# Minibinder mutations against a putative PIN family toxin

The target was a putative toxin-antitoxin system toxin component of the PIN family, from Chloroflexota.

Target sequence: MPEPKPQGFLDSNVIFSGIYSSKGAPAVILERFIEGKLMVVVSQQVLDEVIRTIKEKLPEALPALRKLLVNAPPEIRKDPTPEEVKHWSGLLDIGDAAILAAAVAAQPDYFVTGDRHFIENPEIVKKAGLQIVTPAQFLEAWAREVGHDERK

Starting binder sequence: MSKALWIIRAIHIYPAAQDRPEEELRRELFRLYLEYRAGSREPSEEERERYYREFAEFMRPMFEALRRRRQ

Predicted complex (target, then binder):
Amino acid sequence: MPEPKPQGFLDSNVIFSGIYSSKGAPAVILERFIEGKLMVVVSQQVLDEVIRTIKEKLPEALPALRKLLVNAPPEIRKDPTPEEVKHWSGLLDIGDAAILAAAVAAQPDYFVTGDRHFIENPEIVKKAGLQIVTPAQFLEAWAREVGHDERK
Amino acid sequence: MSKALWIIRAIHIYPAAQDRPEEELRRELFRLYLEYRAGSREPSEEERERYYREFAEFMRPMFEALRRRRQ
């Protein structure tokens, strides 16, 4: 069977950055997702946080964002249970714990975040059992998979 | 160009729009809308007028918000 497209669970701030600015890896990720070239996974809590942040920082774009979500819906996975969140409570504050718990529960190919608390903490990386990457690293991984396919 | 791709490009233009004339923004965004609706095909005059009405309705809240922000 052919290898499926890379699936990234995106941190809410990655999604917000990609909506707010056309520059940088987050924007490229959203465009590739819209083009069907990579897969994006989120929890409902991540989507709610993105919408809340847009209401605060870019409210004029909210009608367009809602139409974008209708026209290019990400895959939505279950929010983590309180027990799953509590698993991380000693290592992360409640907000970060909820995001990471959702990512672990979703079992994506990558958890995509710009937050060094996730990326640079060996205990979190080991315990999560996920590939935790920056937006730029996610695009590099995607590019390697495209390059591999082209060599064949 | 897909509808979703046009929408995100419209959102991206908006934050950079603070000092640009509204008519310039409208022309740029409508040109992109035509790319979505007609691709490389030259739309008829009737089609172009219809596409502009669709575009204008979609953009109304964003342009209203832009005007309020500039006050």

All structures and binding outcomes described here were predicted by computation, and none was measured experimentally.

## Design 1: binder alanine 4 to methionine

Predicted binding was much weaker than for the starting binder, which served as the reference. Ala4, in the first helix, had rested against target Ile34 and Asn71. The mutant could not be placed reliably on the target, suggesting limited room for a long side chain.

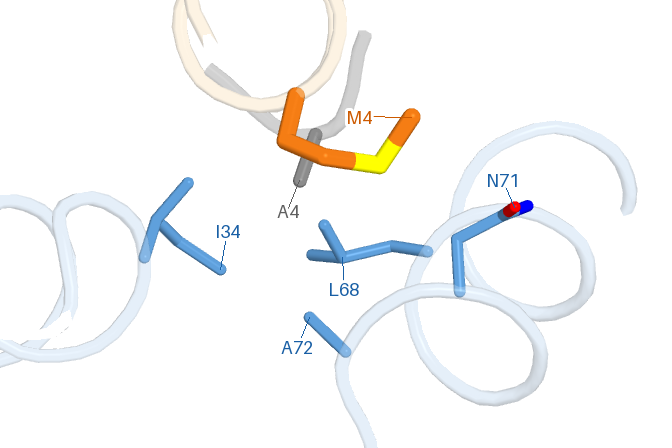
Alanine 4 to methionine beside target Ile34 and Asn71, with the old side chain gray, the new one orange and target residues blue. In every panel, a dashed line is a polar contact in that particular model; the discussion ignores those that don't recur across predictions.

## Design 2: binder alanine 4 to tyrosine

This mutation also made predicted binding much weaker, and no dependable complex emerged. A bulky ring may have kept the helix from settling against target Ile34 and Asn71.

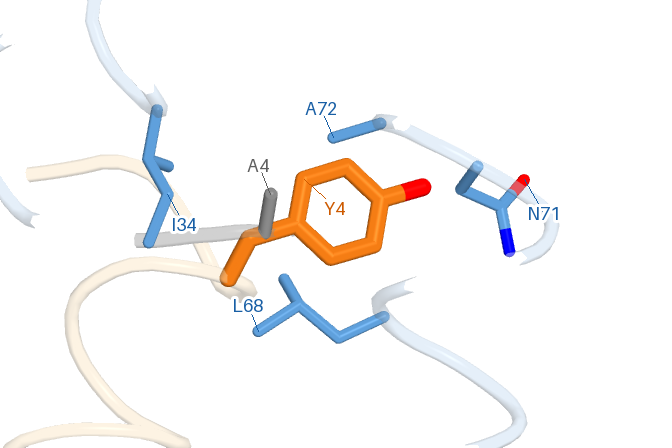
Alanine 4 to tyrosine near target Ile34, Leu68 and Asn71.

## Design 3: binder serine 2 to alanine, isoleucine 11 to valine and alanine 65 to isoleucine

Predicted binding was weaker. Loop residue 2 lost its marginal contact with target Ile34, while Val11 still met target Ala64. In the third helix, Ile65 kept the contact with target Glu60 and added Pro59 and Pro63. However, binder Ile8 lost target Leu30, and binder Leu5 shifted from target Glu31 to Ile34. No single mutation could be blamed.

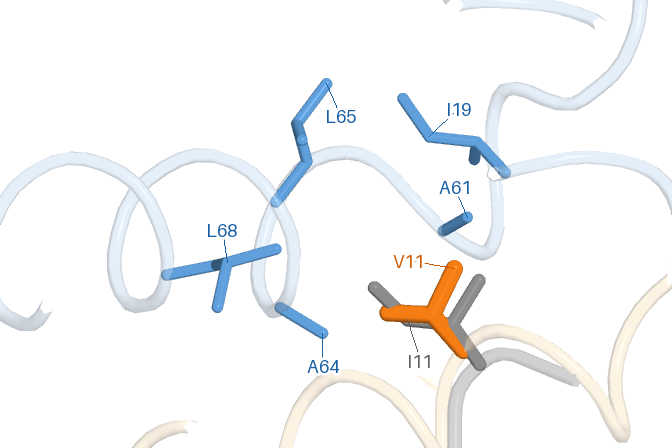
Isoleucine 11 to valine near target Ile19, Ala61 and Ala64.

## Design 4: binder alanine 4 to leucine, tyrosine 14 to alanine and alanine 65 to leucine

The combination gave weaker predicted binding. Leu4 additionally reached target Leu68 and Ala72, and Leu65 added target Pro63. Residue 14 exchanged target Glu60 for Ala61, and binder Lys3 lost target Asn71. Crowding at position 4 or removal of the tyrosine ring may have outweighed the new packing.

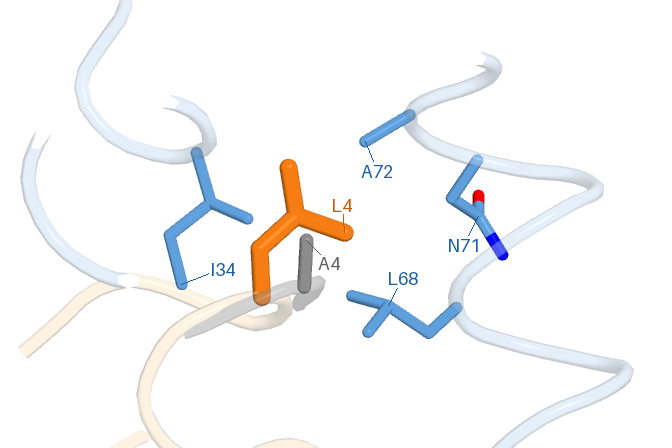
Alanine 4 to leucine among target Ile34, Leu68, Asn71 and Ala72.

## Design 5: binder methionine 62 to lysine

Predicted binding became much weaker, with no trustworthy placement. Met62, in the third helix, had only grazed target Glu60 and Ala64. Despite the nearby acid, a charge may have been poorly tolerated where a nonpolar side chain had sat.

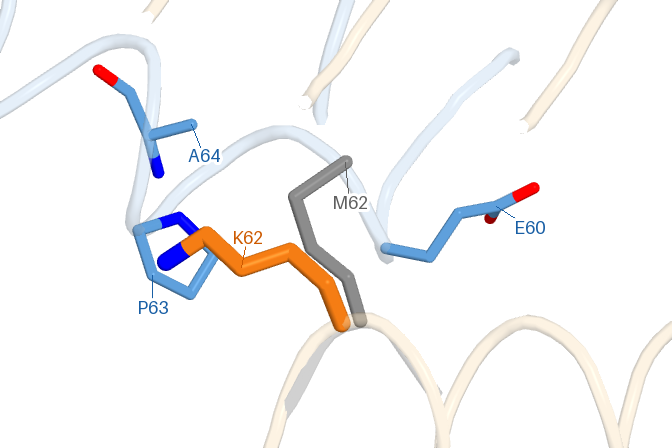
Methionine 62 to lysine, superimposed on the reference pose, near target Glu60, Pro63 and Ala64.

## Design 6: binder leucine 5 to alanine and isoleucine 11 to leucine

Much weaker predicted binding followed, and the binder's position was unresolved. Leu5 had lain against target Glu31, and Ile11 against target Ala64. Either shortening the former or changing the branching of the latter could have spoiled the fit.

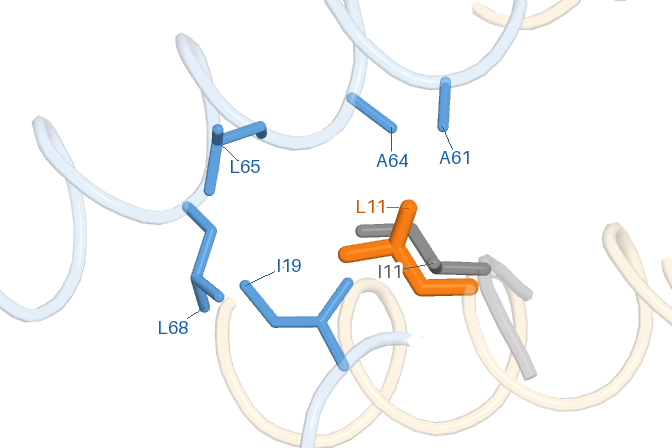
Isoleucine 11 to leucine near target Ile19, Ala64 and Leu68.

## Design 7: binder isoleucine 8 to histidine, arginine 9 to leucine and arginine 69 to lysine

Predicted binding was far weaker, without a credible complex. Ile8 had occupied the hydrophobic patch of target Leu30, Ile34 and Leu68, probably a poor setting for polar histidine. Arg9 had brushed target Glu31 and Arg69 had formed a salt bridge with target Glu60, so their replacement may also have mattered.

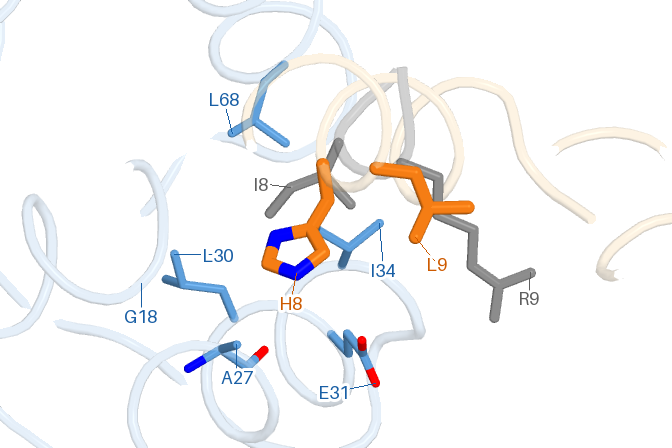
Isoleucine 8 to histidine and arginine 9 to leucine near target Leu30, Glu31, Ile34 and Leu68.

## Design 8: binder isoleucine 11 to methionine, tyrosine 14 to aspartate and phenylalanine 58 to tyrosine

These mutations left predicted binding much weaker and the docking uncertain. Ile11 had contacted target Ala64, and Phe58 target Ala64 and Lys67. Tyr14 had lain against target Glu60, which could repel an aspartate, although that mutation was not tested alone.

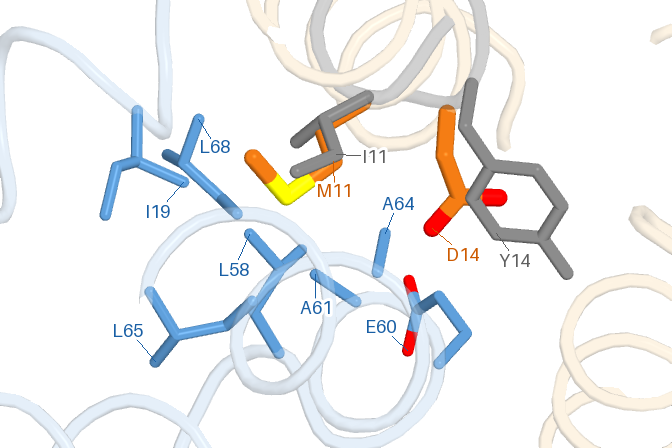
Isoleucine 11 to methionine and tyrosine 14 to aspartate near target Glu60, Ala61 and Ala64.

## Design 9: binder histidine 12 to serine, proline 61 to tyrosine and alanine 65 to asparagine

Predicted binding was much weaker, and no reliable arrangement was found. His12 had hydrogen-bonded to the backbone of target Gly18 and contacted Ile19, Ser21 and Ser22, a reach that serine probably lacked. The other mutations confounded this reading, since Pro61 had bordered target Pro63 and Ala65 had touched target Glu60.

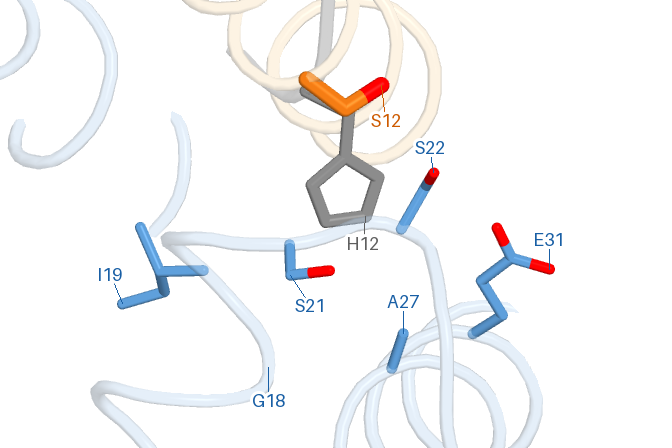
Histidine 12 to serine, superimposed on the reference pose, near target Gly18, Ser21 and Ser22.

## Design 10: binder histidine 12 to arginine

Predicted binding was stronger, and this design became the reference. Arg12 kept the hydrogen bond to the target Gly18 backbone, added one to the Ser21 backbone, reached Ala27 and formed a salt bridge with Glu31. Its length and charged, hydrogen-donating tip plausibly suited this polar site. Binder Met62 also settled against target Glu60 and Ala61.

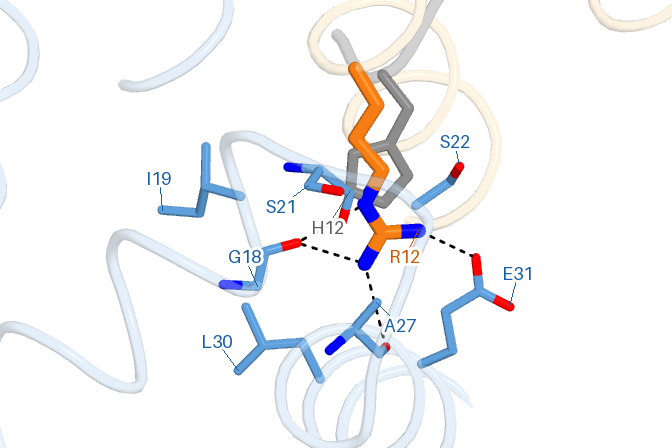
Histidine 12 to arginine near target Gly18, Ser21, Ala27 and Glu31.

## Design 11: binder tryptophan 6 to phenylalanine and methionine 62 to phenylalanine

The pair made predicted binding stronger and was carried into the new reference. Neither residue at position 6 contacted the target consistently. Phe62 retained target Glu60 but not Ala61. Binder Tyr14 gained target Ala61 while losing a hydrogen bond to Glu60, and binder Phe58 lost target Ala64. These contacts did not explain the gain.

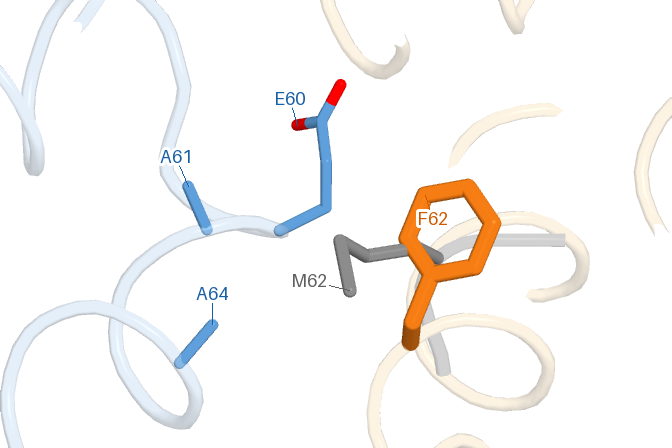
Methionine 62 to phenylalanine near target Glu60, Ala61 and Ala64.

## Design 12: binder isoleucine 8 to leucine, arginine 12 to histidine and proline 15 to lysine

Stronger predicted binding made this design the reference. Leu8 kept target Leu30 and Ile34 but released Ile19 and Leu68. The restored His12 hydrogen-bonded to the backbones of target Gly18 and Ser21, without the Glu31 salt bridge. Lys15 retained target Tyr20 but not Leu58.

Elsewhere, binder Tyr14 recovered its hydrogen bond to target Glu60, while binder Phe58 and Phe62 regained target Ala64 and Ala61, respectively. Replacing proline may have regularized the first helix, but the individual contributions were not separated.

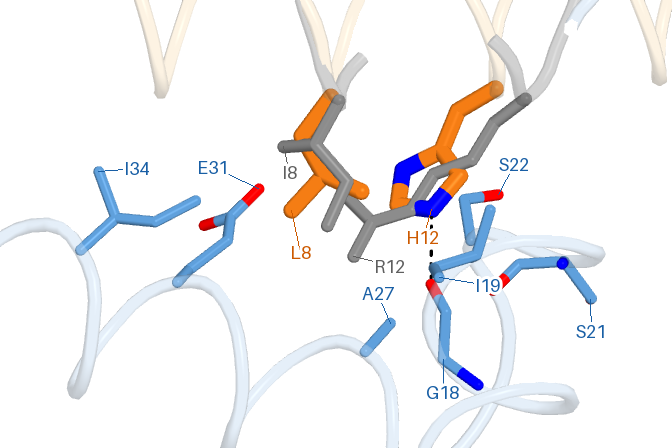
Arginine 12 to histidine and isoleucine 8 to leucine near target Gly18, Ser21, Glu31 and Ile34.

## Design 13: binder lysine 15 to methionine

Predicted binding was weaker. Met15 kept target Tyr20 and added Leu58, but binder Phe58 lost target Ala64, and binder Phe62 lost target Glu60 and Ala61. The local gain may have come at the expense of third-helix packing.

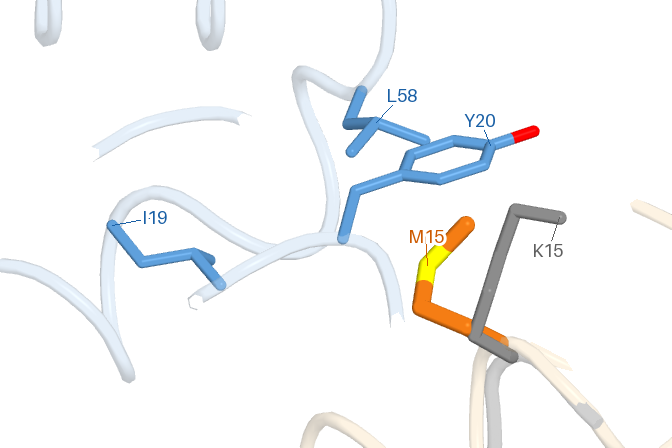
Lysine 15 to methionine beside target Tyr20 and Leu58.

## Design 14: binder isoleucine 7 to leucine

This conservative mutation made predicted binding much weaker. Leu7 touched the same target residues as Ile7, namely Ala64, Lys67 and Leu68. Although the first helix gained contacts with target Leu58 and Leu68, binder Phe58 and Phe62 both lost target Ala64. Isoleucine's branching may have helped the two helices seat together.

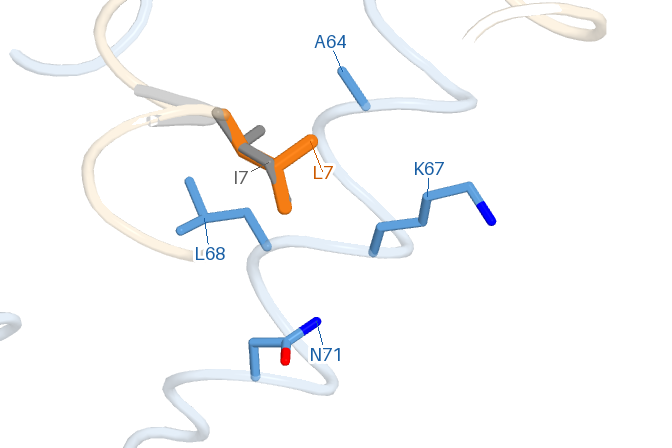
Isoleucine 7 to leucine beside target Ala64, Lys67 and Leu68.

## Design 15: binder leucine 8 to glutamine and phenylalanine 62 to tyrosine

Predicted binding was far weaker, with no convincing bound structure. Leu8 had met target Leu30 and Ile34, and Phe62 target Glu60, Ala61 and Ala64. Both mutations put polar groups into packing positions, where shedding water may have been costly.

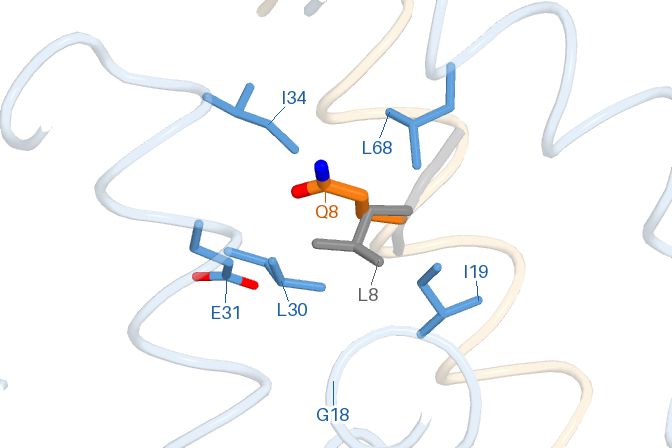
Leucine 8 to glutamine, superimposed on the reference pose, near target Leu30, Ile34 and Leu68.

## Design 16: binder alanine 56 to lysine

Predicted binding was essentially unchanged, and the mutation was not retained. Neither residue at this third-helix position made a persistent target contact.

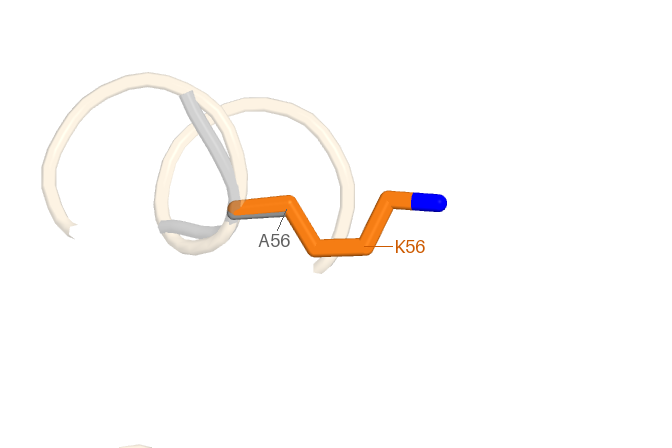
Alanine 56 to lysine, with no target residue near enough to show.

## Design 17: binder isoleucine 11 to serine and phenylalanine 58 to leucine

The result was much weaker predicted binding and an undetermined placement. Ile11 had contacted target Ile19 and Ala64, and Phe58 target Ala64 and Lys67. Shrinking both probably removed hydrophobic cover around Ala64.

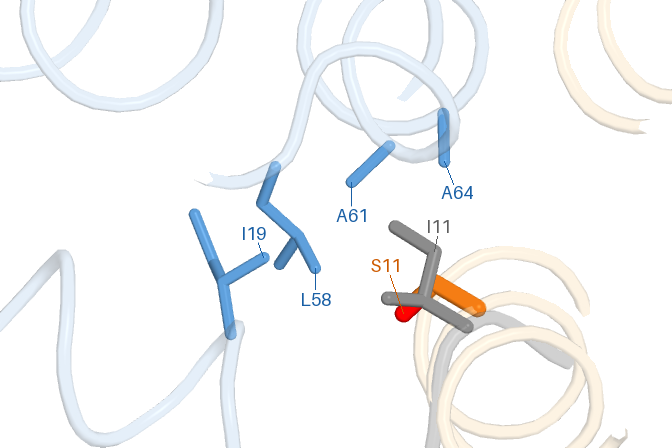
Isoleucine 11 to serine near target Ile19, Ala61 and Ala64.

## Design 18: binder isoleucine 11 to glycine, tyrosine 14 to phenylalanine and alanine 65 to phenylalanine

Predicted binding was much weaker, and the modelled complex was unreliable. Glycine removed the side chain facing target Ile19 and Ala64 and could destabilize the helix. Phe14 lacked the hydroxyl for bonding to target Glu60, which Phe65 may also have crowded.

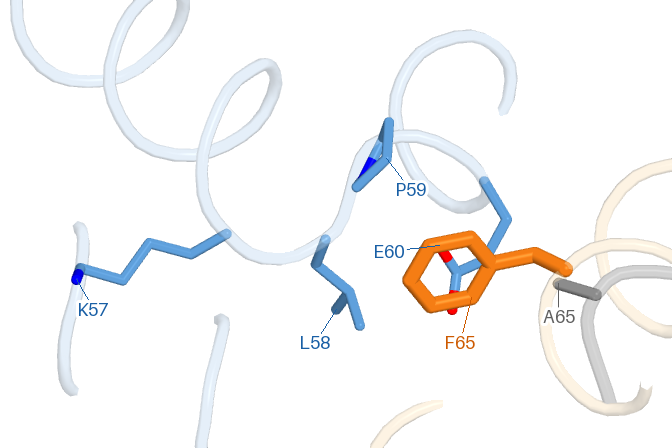
Alanine 65 to phenylalanine, superimposed on the reference pose, near target Pro59 and Glu60.

## Design 19: binder histidine 12 to leucine and lysine 15 to phenylalanine

Together these gave much weaker predicted binding and no well-defined complex. Leucine could not reproduce the hydrogen bonds from His12 to target Gly18 and Ser21. A rigid ring may also have fitted poorly where Lys15 had met target Tyr20.

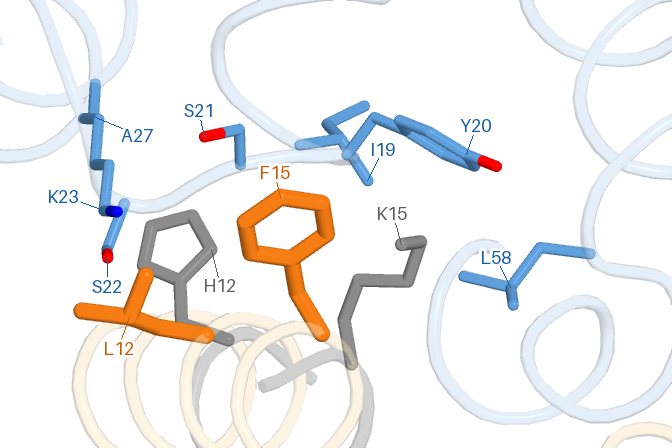
Histidine 12 to leucine and lysine 15 to phenylalanine, superimposed on the reference pose, near target Tyr20, Ser21 and Ser22.

## Final design

Design 12 was the best overall, with a confidently modelled interface and much stronger predicted binding than the starting binder. It carried tryptophan 6 to phenylalanine, isoleucine 8 to leucine, proline 15 to lysine and methionine 62 to phenylalanine.

Final binder sequence: MSKALFILRAIHIYKAAQDRPEEELRRELFRLYLEYRAGSREPSEEERERYYREFAEFMRPFFEALRRRRQ

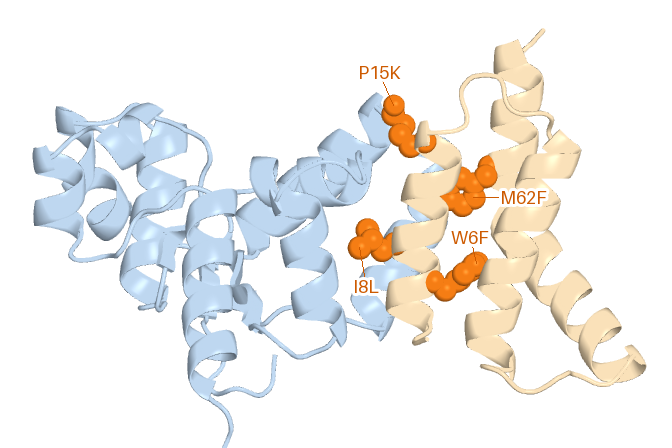
The final complex, with the target pale blue, the binder pale orange and side chains differing from the start as orange spheres.

## What the predictions favored

The predictions favored a closely fitted, largely hydrophobic first helix: small Ala4 against target Ile34 and Asn71, Ile7 against target Ala64, Lys67 and Leu68, Leu8 against target Leu30 and Ile34, and Ile11 against target Ile19 and Ala64. Polar residues bordered this face. Histidine or arginine at position 12 bonded to the target backbone at Gly18 and Ser21, binder Arg9 paired with target Glu31, Tyr14 bonded to target Glu60, and Lys15 met target Tyr20. From the third helix, Phe58 and Phe62 covered target Ala64, with small Ala65 beside target Glu60.

The predictions disfavored bulk at binder position 4, leucine at 7, methionine at 15 and lysine at 62. Polar residues at 8, loss of hydrogen bonding at 12 and replacements at 11, 14, 58 or 65 also fared poorly, although only in combination with other mutations. Added contacts alone did not ensure stronger predicted binding.